Student: The target is a TIGR01244 family phosphatase from Massilia, possibly just one domain, with this sequence: MNIRYLDKEFAIAPQVAPGALPNLRDAGIATIICNRPDGEGNDQPSFAEVAEEARRHGVVAHYLPVVPGKITPRDVEAFAAIIADAPKPVLAYCRTGLRAETLWQLSDGLRQRGQSMAKGKA

The starting design is a 70-residue helical minibinder: GLTAAEERAMEDEFVALAANPLMARVPERMSERLGRALSDRSLARIGRRLGRRDPRLARRYRRAARRARQ

Predicted structure:
Amino acid sequence: MNIRYLDKEFAIAPQVAPGALPNLRDAGIATIICNRPDGEGNDQPSFAEVAEEARRHGVVAHYLPVVPGKITPRDVEAFAAIIADAPKPVLAYCRTGLRAETLWQLSDGLRQRGQSMAKGKA
Amino acid sequence: GLTAAEERAMEDEFVALAANPLMARVPERMSERLGRALSDRSLARIGRRLGRRDPRLARRYRRAARRARQ
């Protein structure tokens, strides 16, 4: 599986197969985010199948599907909110990884502000 | 290397993402990664598809993608 780290605690990948979850856990991945809507492609595992395997291996799984070209500000906010609370490192995936990378880039300002606010609260 | 099907998937998703209103312009880092990963044929097709919508978009994309191949 072609995992690419964009940050110390955040990576992207193409479609995650359920059978990859043991390897992801062994590589230290604590959370996955699925950005690919169910039913998008042939031979695509459902989020439910991937999430069940994640659960079995102690990996937190979130479903935040987006369609390329139709990413909204609400999607970006939800993505940032998931990352803020999730066990790290986080791996986000879609068909190619490009949607996950886009959400990461678009959420940069929100993630920076959230970190500052959380630090002030502590 | 990527298969032809994988390259087509990246082409389609990038072109769709580049049309997203939240994107002020073509993401340079993403264009650079495509330049490293995709064949010349796929890169040219992306440029043509972007150019049909906005020639400035295509020029920014081409500059970034070519930079990564040097």

Where is the site?

Tutor: It spans the target's loops around Pro68 and Arg95 and the helical surface from Leu98 to Leu106. All structures and binding effects here are computed, not measured.

Student: Binder Glu13 hydrogen-bonds to target Thr96 and forms a salt bridge with Arg99, while binder Leu34 has no steady contact. My colleague expects p.Glu13Gln/p.Leu34Ala to bind more poorly. Is that so?

Tutor: Yes, predicted binding is far weaker, with no reliable pose. Losing the salt bridge may matter, but either substitution could be responsible.

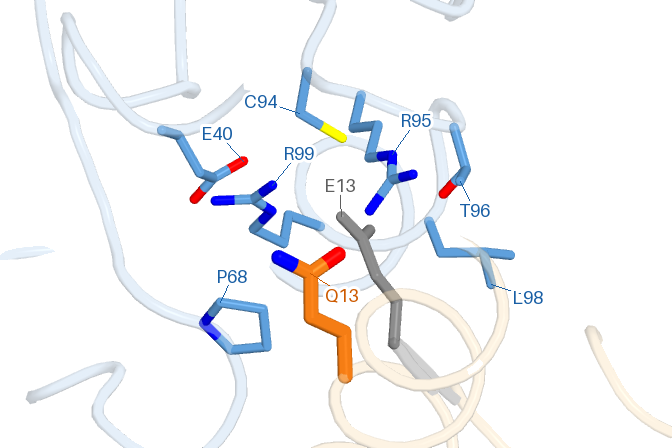
p.Glu13Gln on the earlier pose near target Thr96 and Arg99, with the old side chain gray, the new orange and target residues blue. These views use one predicted model apiece and draw its polar contacts as dashes; only those that persist from model to model count as bonds in the text.

Student: Does p.Glu13Asn/p.Met23Lys improve predicted binding? Besides Glu13, it replaces binder Met23, which lies against target Thr102 and Leu106.

Tutor: No, it declines sharply, and the placement is uncertain. Asparagine is shorter and neutral, while lysine brings charge to a largely nonpolar patch; both could hurt.

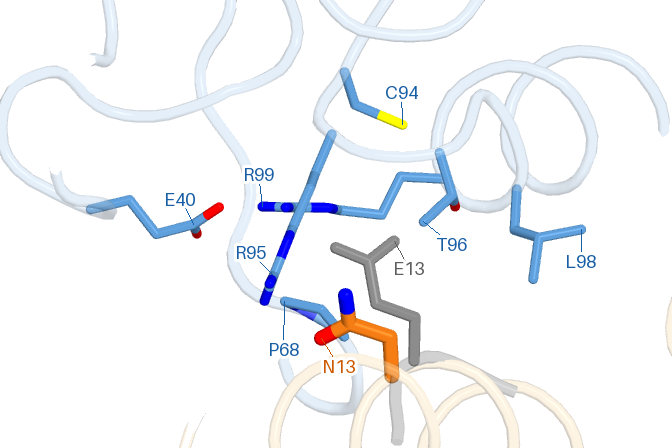
p.Glu13Asn on the earlier pose near target Thr96 and Arg99.

Student: What affinity change is expected for p.Glu13Pro/p.Arg29Asp? Glu13 goes again, along with binder Arg29, which grazes target Gln105.

Tutor: A large decrease, without a dependable pose. Proline removes the charge and may also distort the binder's first helix.

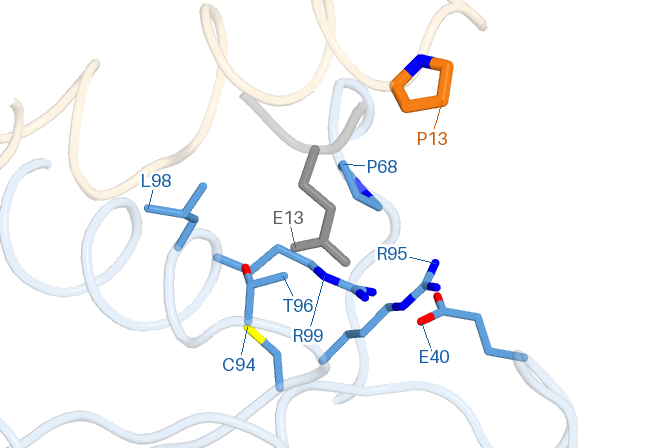
p.Glu13Pro on the earlier pose near target Thr96 and Arg99.

Student: Binder Pro27 only brushes target Gln105. How does p.Pro27Asn change modelled binding?

Tutor: It boosts it, and this becomes the working design. Asn27 has no steady contact, but binder Arg25 gains a hydrogen bond to target Leu106's backbone, while binder Met23 and Met30 lose some packing. Removing proline may let the second helix settle differently.

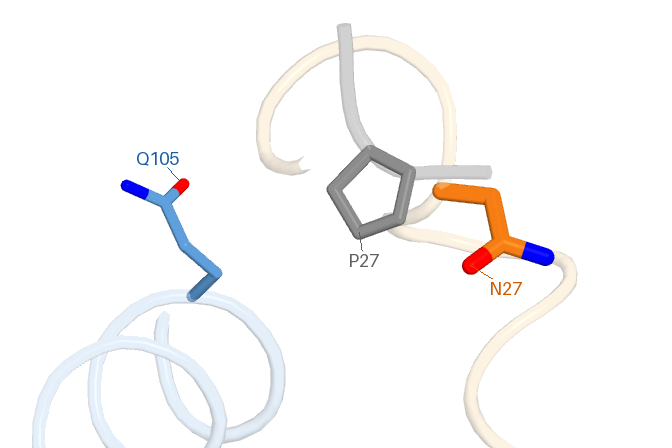
p.Pro27Asn near target Gln105.

Student: Is p.Glu13Ile/p.Leu17Pro predicted to engage more strongly? Glu13 still pairs with target Arg99, and binder Leu17 rests on target Pro68, Leu98 and Thr102.

Tutor: No, far less strongly, and no convincing pose emerges. A lost salt bridge and a proline within the helix are both plausible causes.

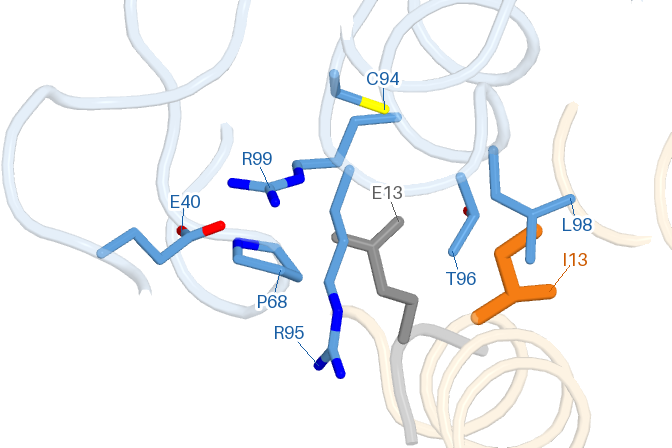
p.Glu13Ile on the earlier pose near target Thr96 and Arg99.

Student: My colleague expects weaker binding from p.Glu13Ile alone, replacing that same partner of target Thr96 and Arg99. Do the predictions agree?

Tutor: Yes, it is far weaker, again with no trustworthy pose. This isolates position 13. Since neutral polar replacements also failed, albeit alongside other changes, glutamate's charge and reach probably both count.

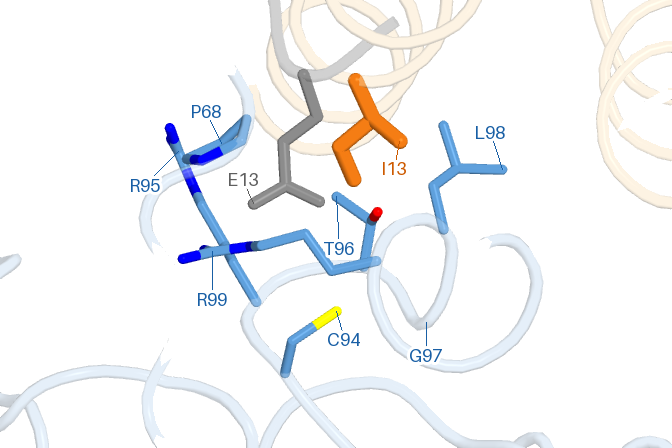
p.Glu13Ile on the earlier pose near target Arg95, Thr96 and Arg99.

Student: Binder Asn20 touches target Gly69 and hydrogen-bonds to Ile71's backbone; binder Ile46 has no steady contact. Does p.Asn20Asp/p.Ile46Val improve computed binding?

Tutor: Yes, it improves, and both substitutions enter the working design. Asp20 hydrogen-bonds to the backbone of target Gly69, Lys70 and Ile71, and binder Ala16 gains a backbone bond to Gly69. A carboxylate suits a loop's exposed amides, though the contact-free Val46 could also contribute.

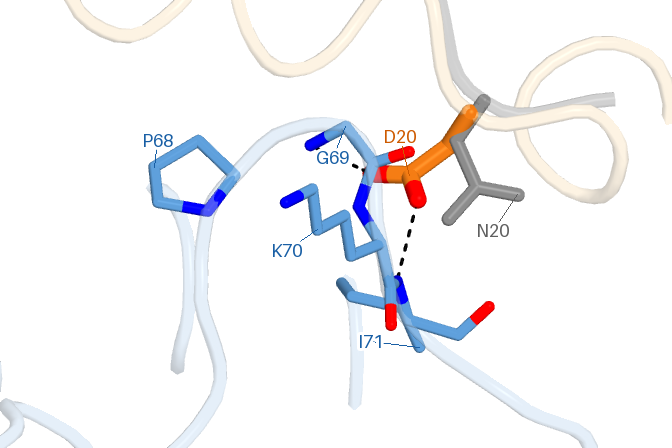
p.Asn20Asp near target Gly69, Lys70 and Ile71.

Student: Binder Asp12 makes only glancing contact with target Arg95. What affinity change is expected for p.Asp12Asn?

Tutor: A decrease. Asn12 has no steady contact, binder Glu13 loses its packing with target Arg95, and binder Asp20 loses its bond to Gly69. Negative charge near that arginine may help even without close contact.

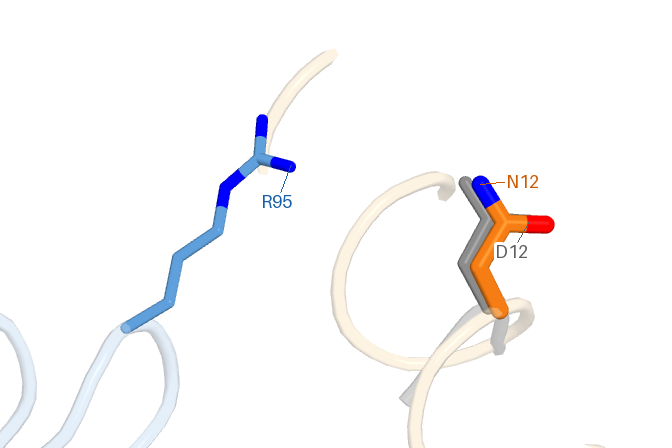
p.Asp12Asn near target Arg95.

Student: Binder Leu17 now meets target Pro68, Leu98 and Arg99, and binder Arg33 forms a salt bridge with target Glu101. What does p.Leu17Gln/p.Arg33Glu do to predicted binding?

Tutor: It erodes it severely. Gln17 hydrogen-bonds to target Thr102 but gives up leucine's packing. Glu33 pairs with target Arg4 yet sits near the like-charged Glu101. The new polar bonds apparently fail to repay the losses.

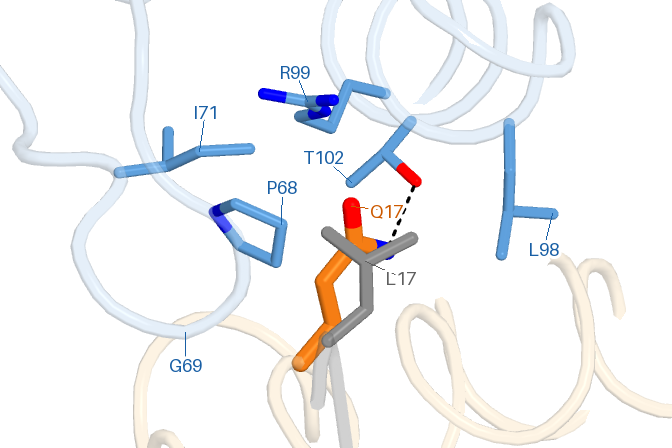
p.Leu17Gln near target Pro68, Leu98, Arg99 and Thr102.

Student: Binder Val26 nestles against target Gln105 and Leu106, and binder Arg29 hydrogen-bonds to Gln105. Will p.Val26Gln/p.Arg29Lys engage more strongly in the model?

Tutor: No, much less strongly. Both new residues touch target Gln105, but that hydrogen bond and position 26's contact with Leu106 disappear. Either loss might explain it.

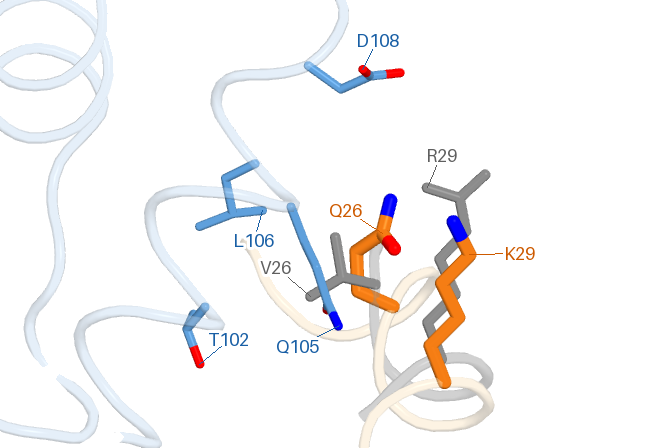
p.Val26Gln/p.Arg29Lys near target Gln105 and Leu106.

Student: Binder Phe14 skims target Leu98, and binder Asp20 holds the target's Gly69 to Ile71 backbone. Is my colleague right to expect poorer binding from p.Phe14Ile/p.Asp20Glu?

Tutor: Yes, the prediction is much poorer, with no secure pose. Glutamate keeps the charge but may be too long for the loop, though Ile14 could share the blame.

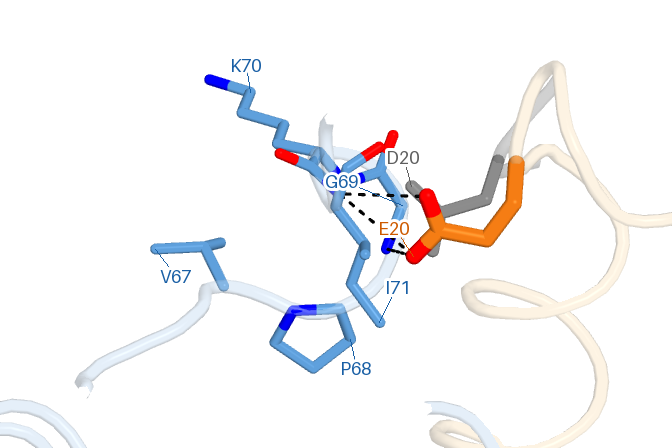
p.Asp20Glu near target Gly69, Lys70 and Ile71.

Student: Does p.Ala16Phe/p.Asp20Glu/p.Leu22Arg improve predicted binding? Binder Ala16 touches target Pro68, Asp20 holds the same loop, and Leu22 sits among target Ile71, Thr72, Pro73 and Leu106.

Tutor: No, it declines steeply, leaving the pose uncertain. All three side chains grow, which may crowd the loop, and arginine is an unlikely fit for leucine's mostly nonpolar surroundings.

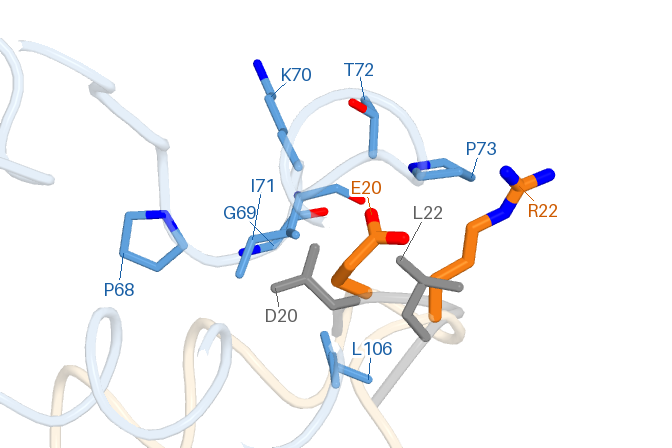
p.Leu22Arg and p.Asp20Glu on the earlier pose near target Gly69 to Pro73 and Leu106.

Student: What affinity change is expected for p.Asp12Pro/p.Leu17Gln/p.Asp20Ser? The outgoing residues lie by target Arg95, Leu98 and the Gly69 loop, respectively.

Tutor: A large decrease, with no credible pose. Helix shape, nonpolar packing and loop hydrogen bonds could all suffer, and their effects cannot be separated.

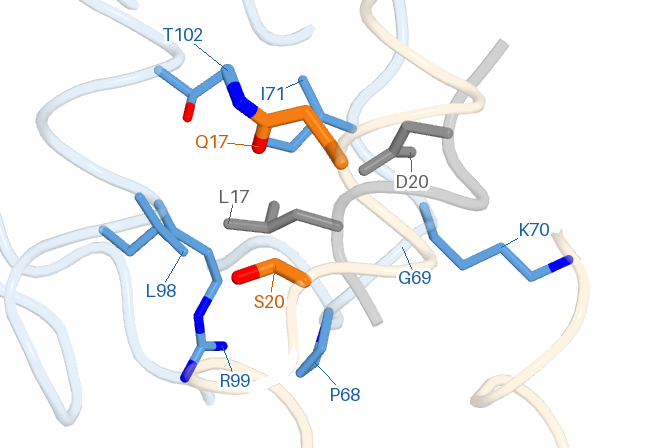
p.Leu17Gln and p.Asp20Ser near target Pro68 to Ile71, Leu98 and Arg99.

Student: How does p.Asp20Val/p.Leu22Ser change computed binding? It replaces the binder's partners for the target loop backbone and for the patch around Pro73.

Tutor: It erodes it greatly. Val20 touches only target Gly69, and its side chain cannot hydrogen-bond, while Ser22 has no steady contact. Together they seem to release this end of the interface.

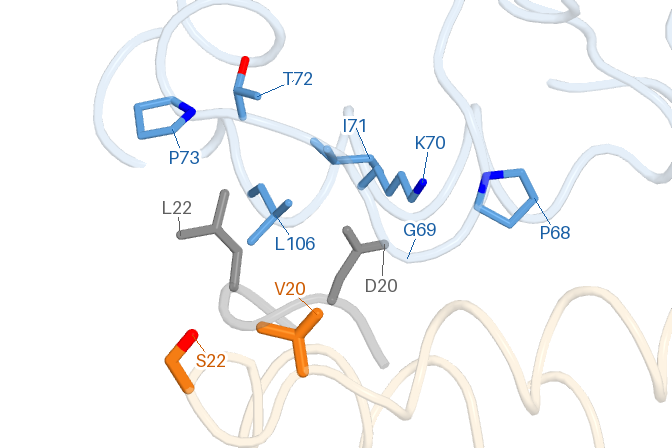
p.Asp20Val/p.Leu22Ser near target Gly69 to Pro73 and Leu106.

Student: Will p.Leu17Ser, replacing the leucine against target Pro68, Leu98 and Arg99, strengthen predicted engagement?

Tutor: No, it weakens it. Ser17 merely grazes target Gly69, and binder Ala16 and Asp20 lose their bonds to that glycine. Leucine's bulk probably fills this space and steadies its neighbours.

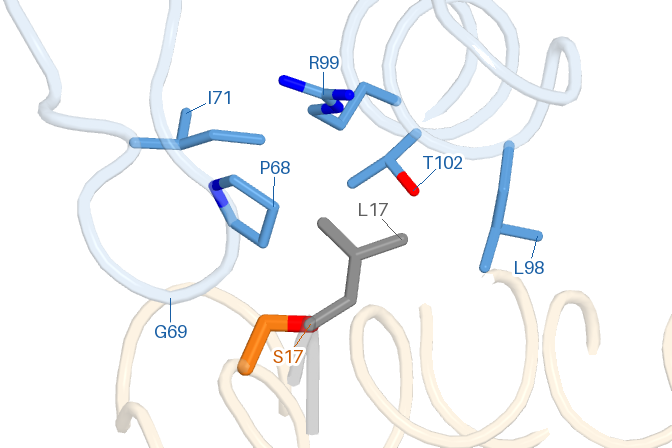
p.Leu17Ser near target Pro68, Gly69, Leu98 and Arg99.

Student: Binder Ala16 and Leu17 both touch target Pro68, and binder Arg33 pairs with target Glu101. My colleague expects p.Ala16Ser/p.Leu17Met/p.Arg33Lys to bind more poorly. Does it?

Tutor: Yes, far more poorly in the model. Met17 keeps the packing and adds target Thr102, and Lys33 keeps the salt bridge. However, Ser16 lacks the backbone bond to target Gly69, and binder Asp20's bonds to Gly69 and Lys70 vanish. Even conservative changes may shift the fit against that loop.

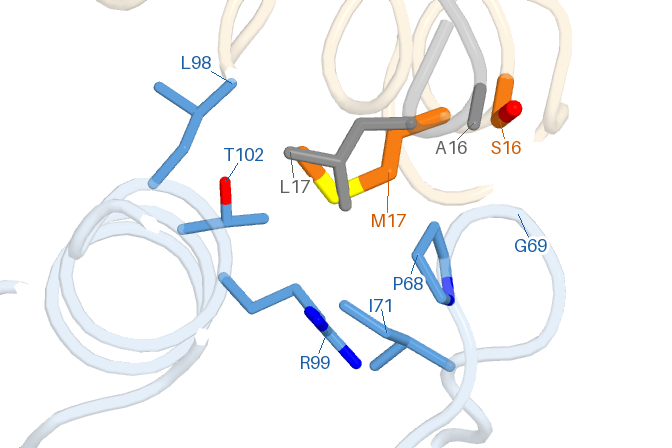
p.Leu17Met and p.Ala16Ser near target Pro68, Gly69, Leu98 and Thr102.

Student: Binder Arg25 touches target Leu106 and hydrogen-bonds to its backbone; binder Ala4 and Asn27 have no steady contacts. Does p.Ala4Pro/p.Arg25Leu/p.Asn27Val improve predicted binding?

Tutor: Yes, it improves, and the working design takes all three. Leu25 lies against target Leu106 without the hydrogen bond, while Pro4 and Val27 make no steady contact. Pairing two leucines may help, but the contacts don't establish the cause.

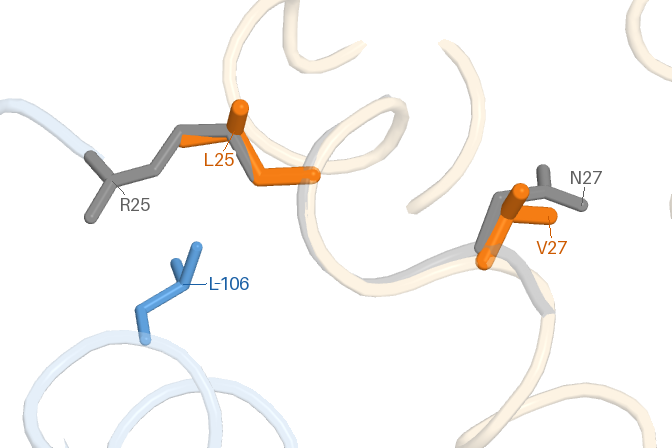
p.Arg25Leu and p.Asn27Val near target Leu106.

Student: Binder Asp20 still bonds to the backbone of target Gly69, Lys70 and Ile71. What affinity change is expected for p.Asp20Asn?

Tutor: None to speak of, so Asp20 stays. Asn20 retains only the hydrogen bond to target Ile71, and binder Ala16 loses its bond to Gly69. The extra bonds therefore seem dispensable here, which cautions against crediting aspartate for the earlier gain.

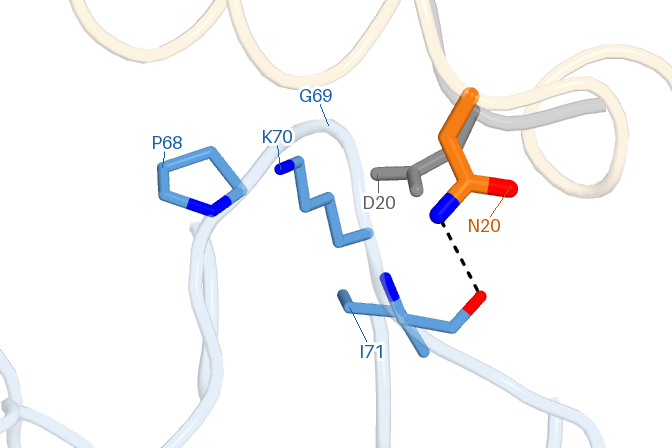
p.Asp20Asn near target Gly69, Lys70 and Ile71.

Student: Which design is best overall?

Tutor: The one carrying p.Ala4Pro/p.Asn20Asp/p.Arg25Leu/p.Pro27Val/p.Ile46Val relative to the start. It is predicted to bind far better, with a confidently modelled interface: GLTPAEERAMEDEFVALAADPLMALVVERMSERLGRALSDRSLARVGRRLGRRDPRLARRYRRAARRARQ

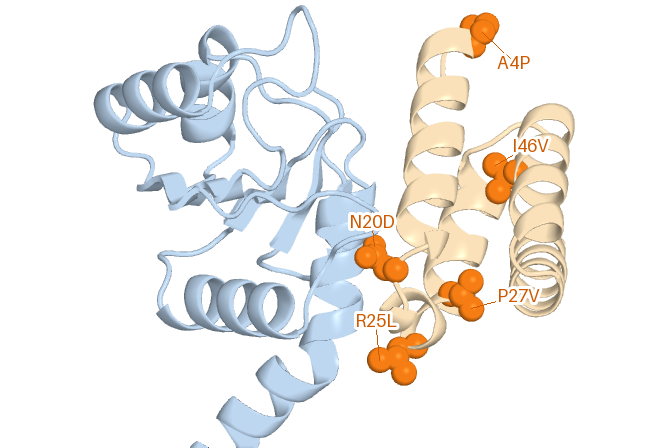
The final complex, with the target pale blue, the binder pale orange and side chains that differ from the start as orange spheres.

Student: What does this target want from a binder?

Tutor: The predictions favor glutamate at binder position 13, facing target Thr96 and Arg99, and leucine at 17 against target Pro68 and Leu98. Aspartate at 12 helps near target Arg95, while a short aspartate or asparagine at 20 suits the target loop's backbone.

Evidence from combined substitutions is less certain, but favors a small Ala16, nonpolar residues at 22, 25 and 26 around target Leu106, and arginines at 29 and 33 for target Gln105, Asp108 and Glu101. The predictions argue against removing Glu13's charge, making the nonpolar contacts polar, crowding the target's Gly69 loop, or placing proline in the middle of the binder's contacting helices.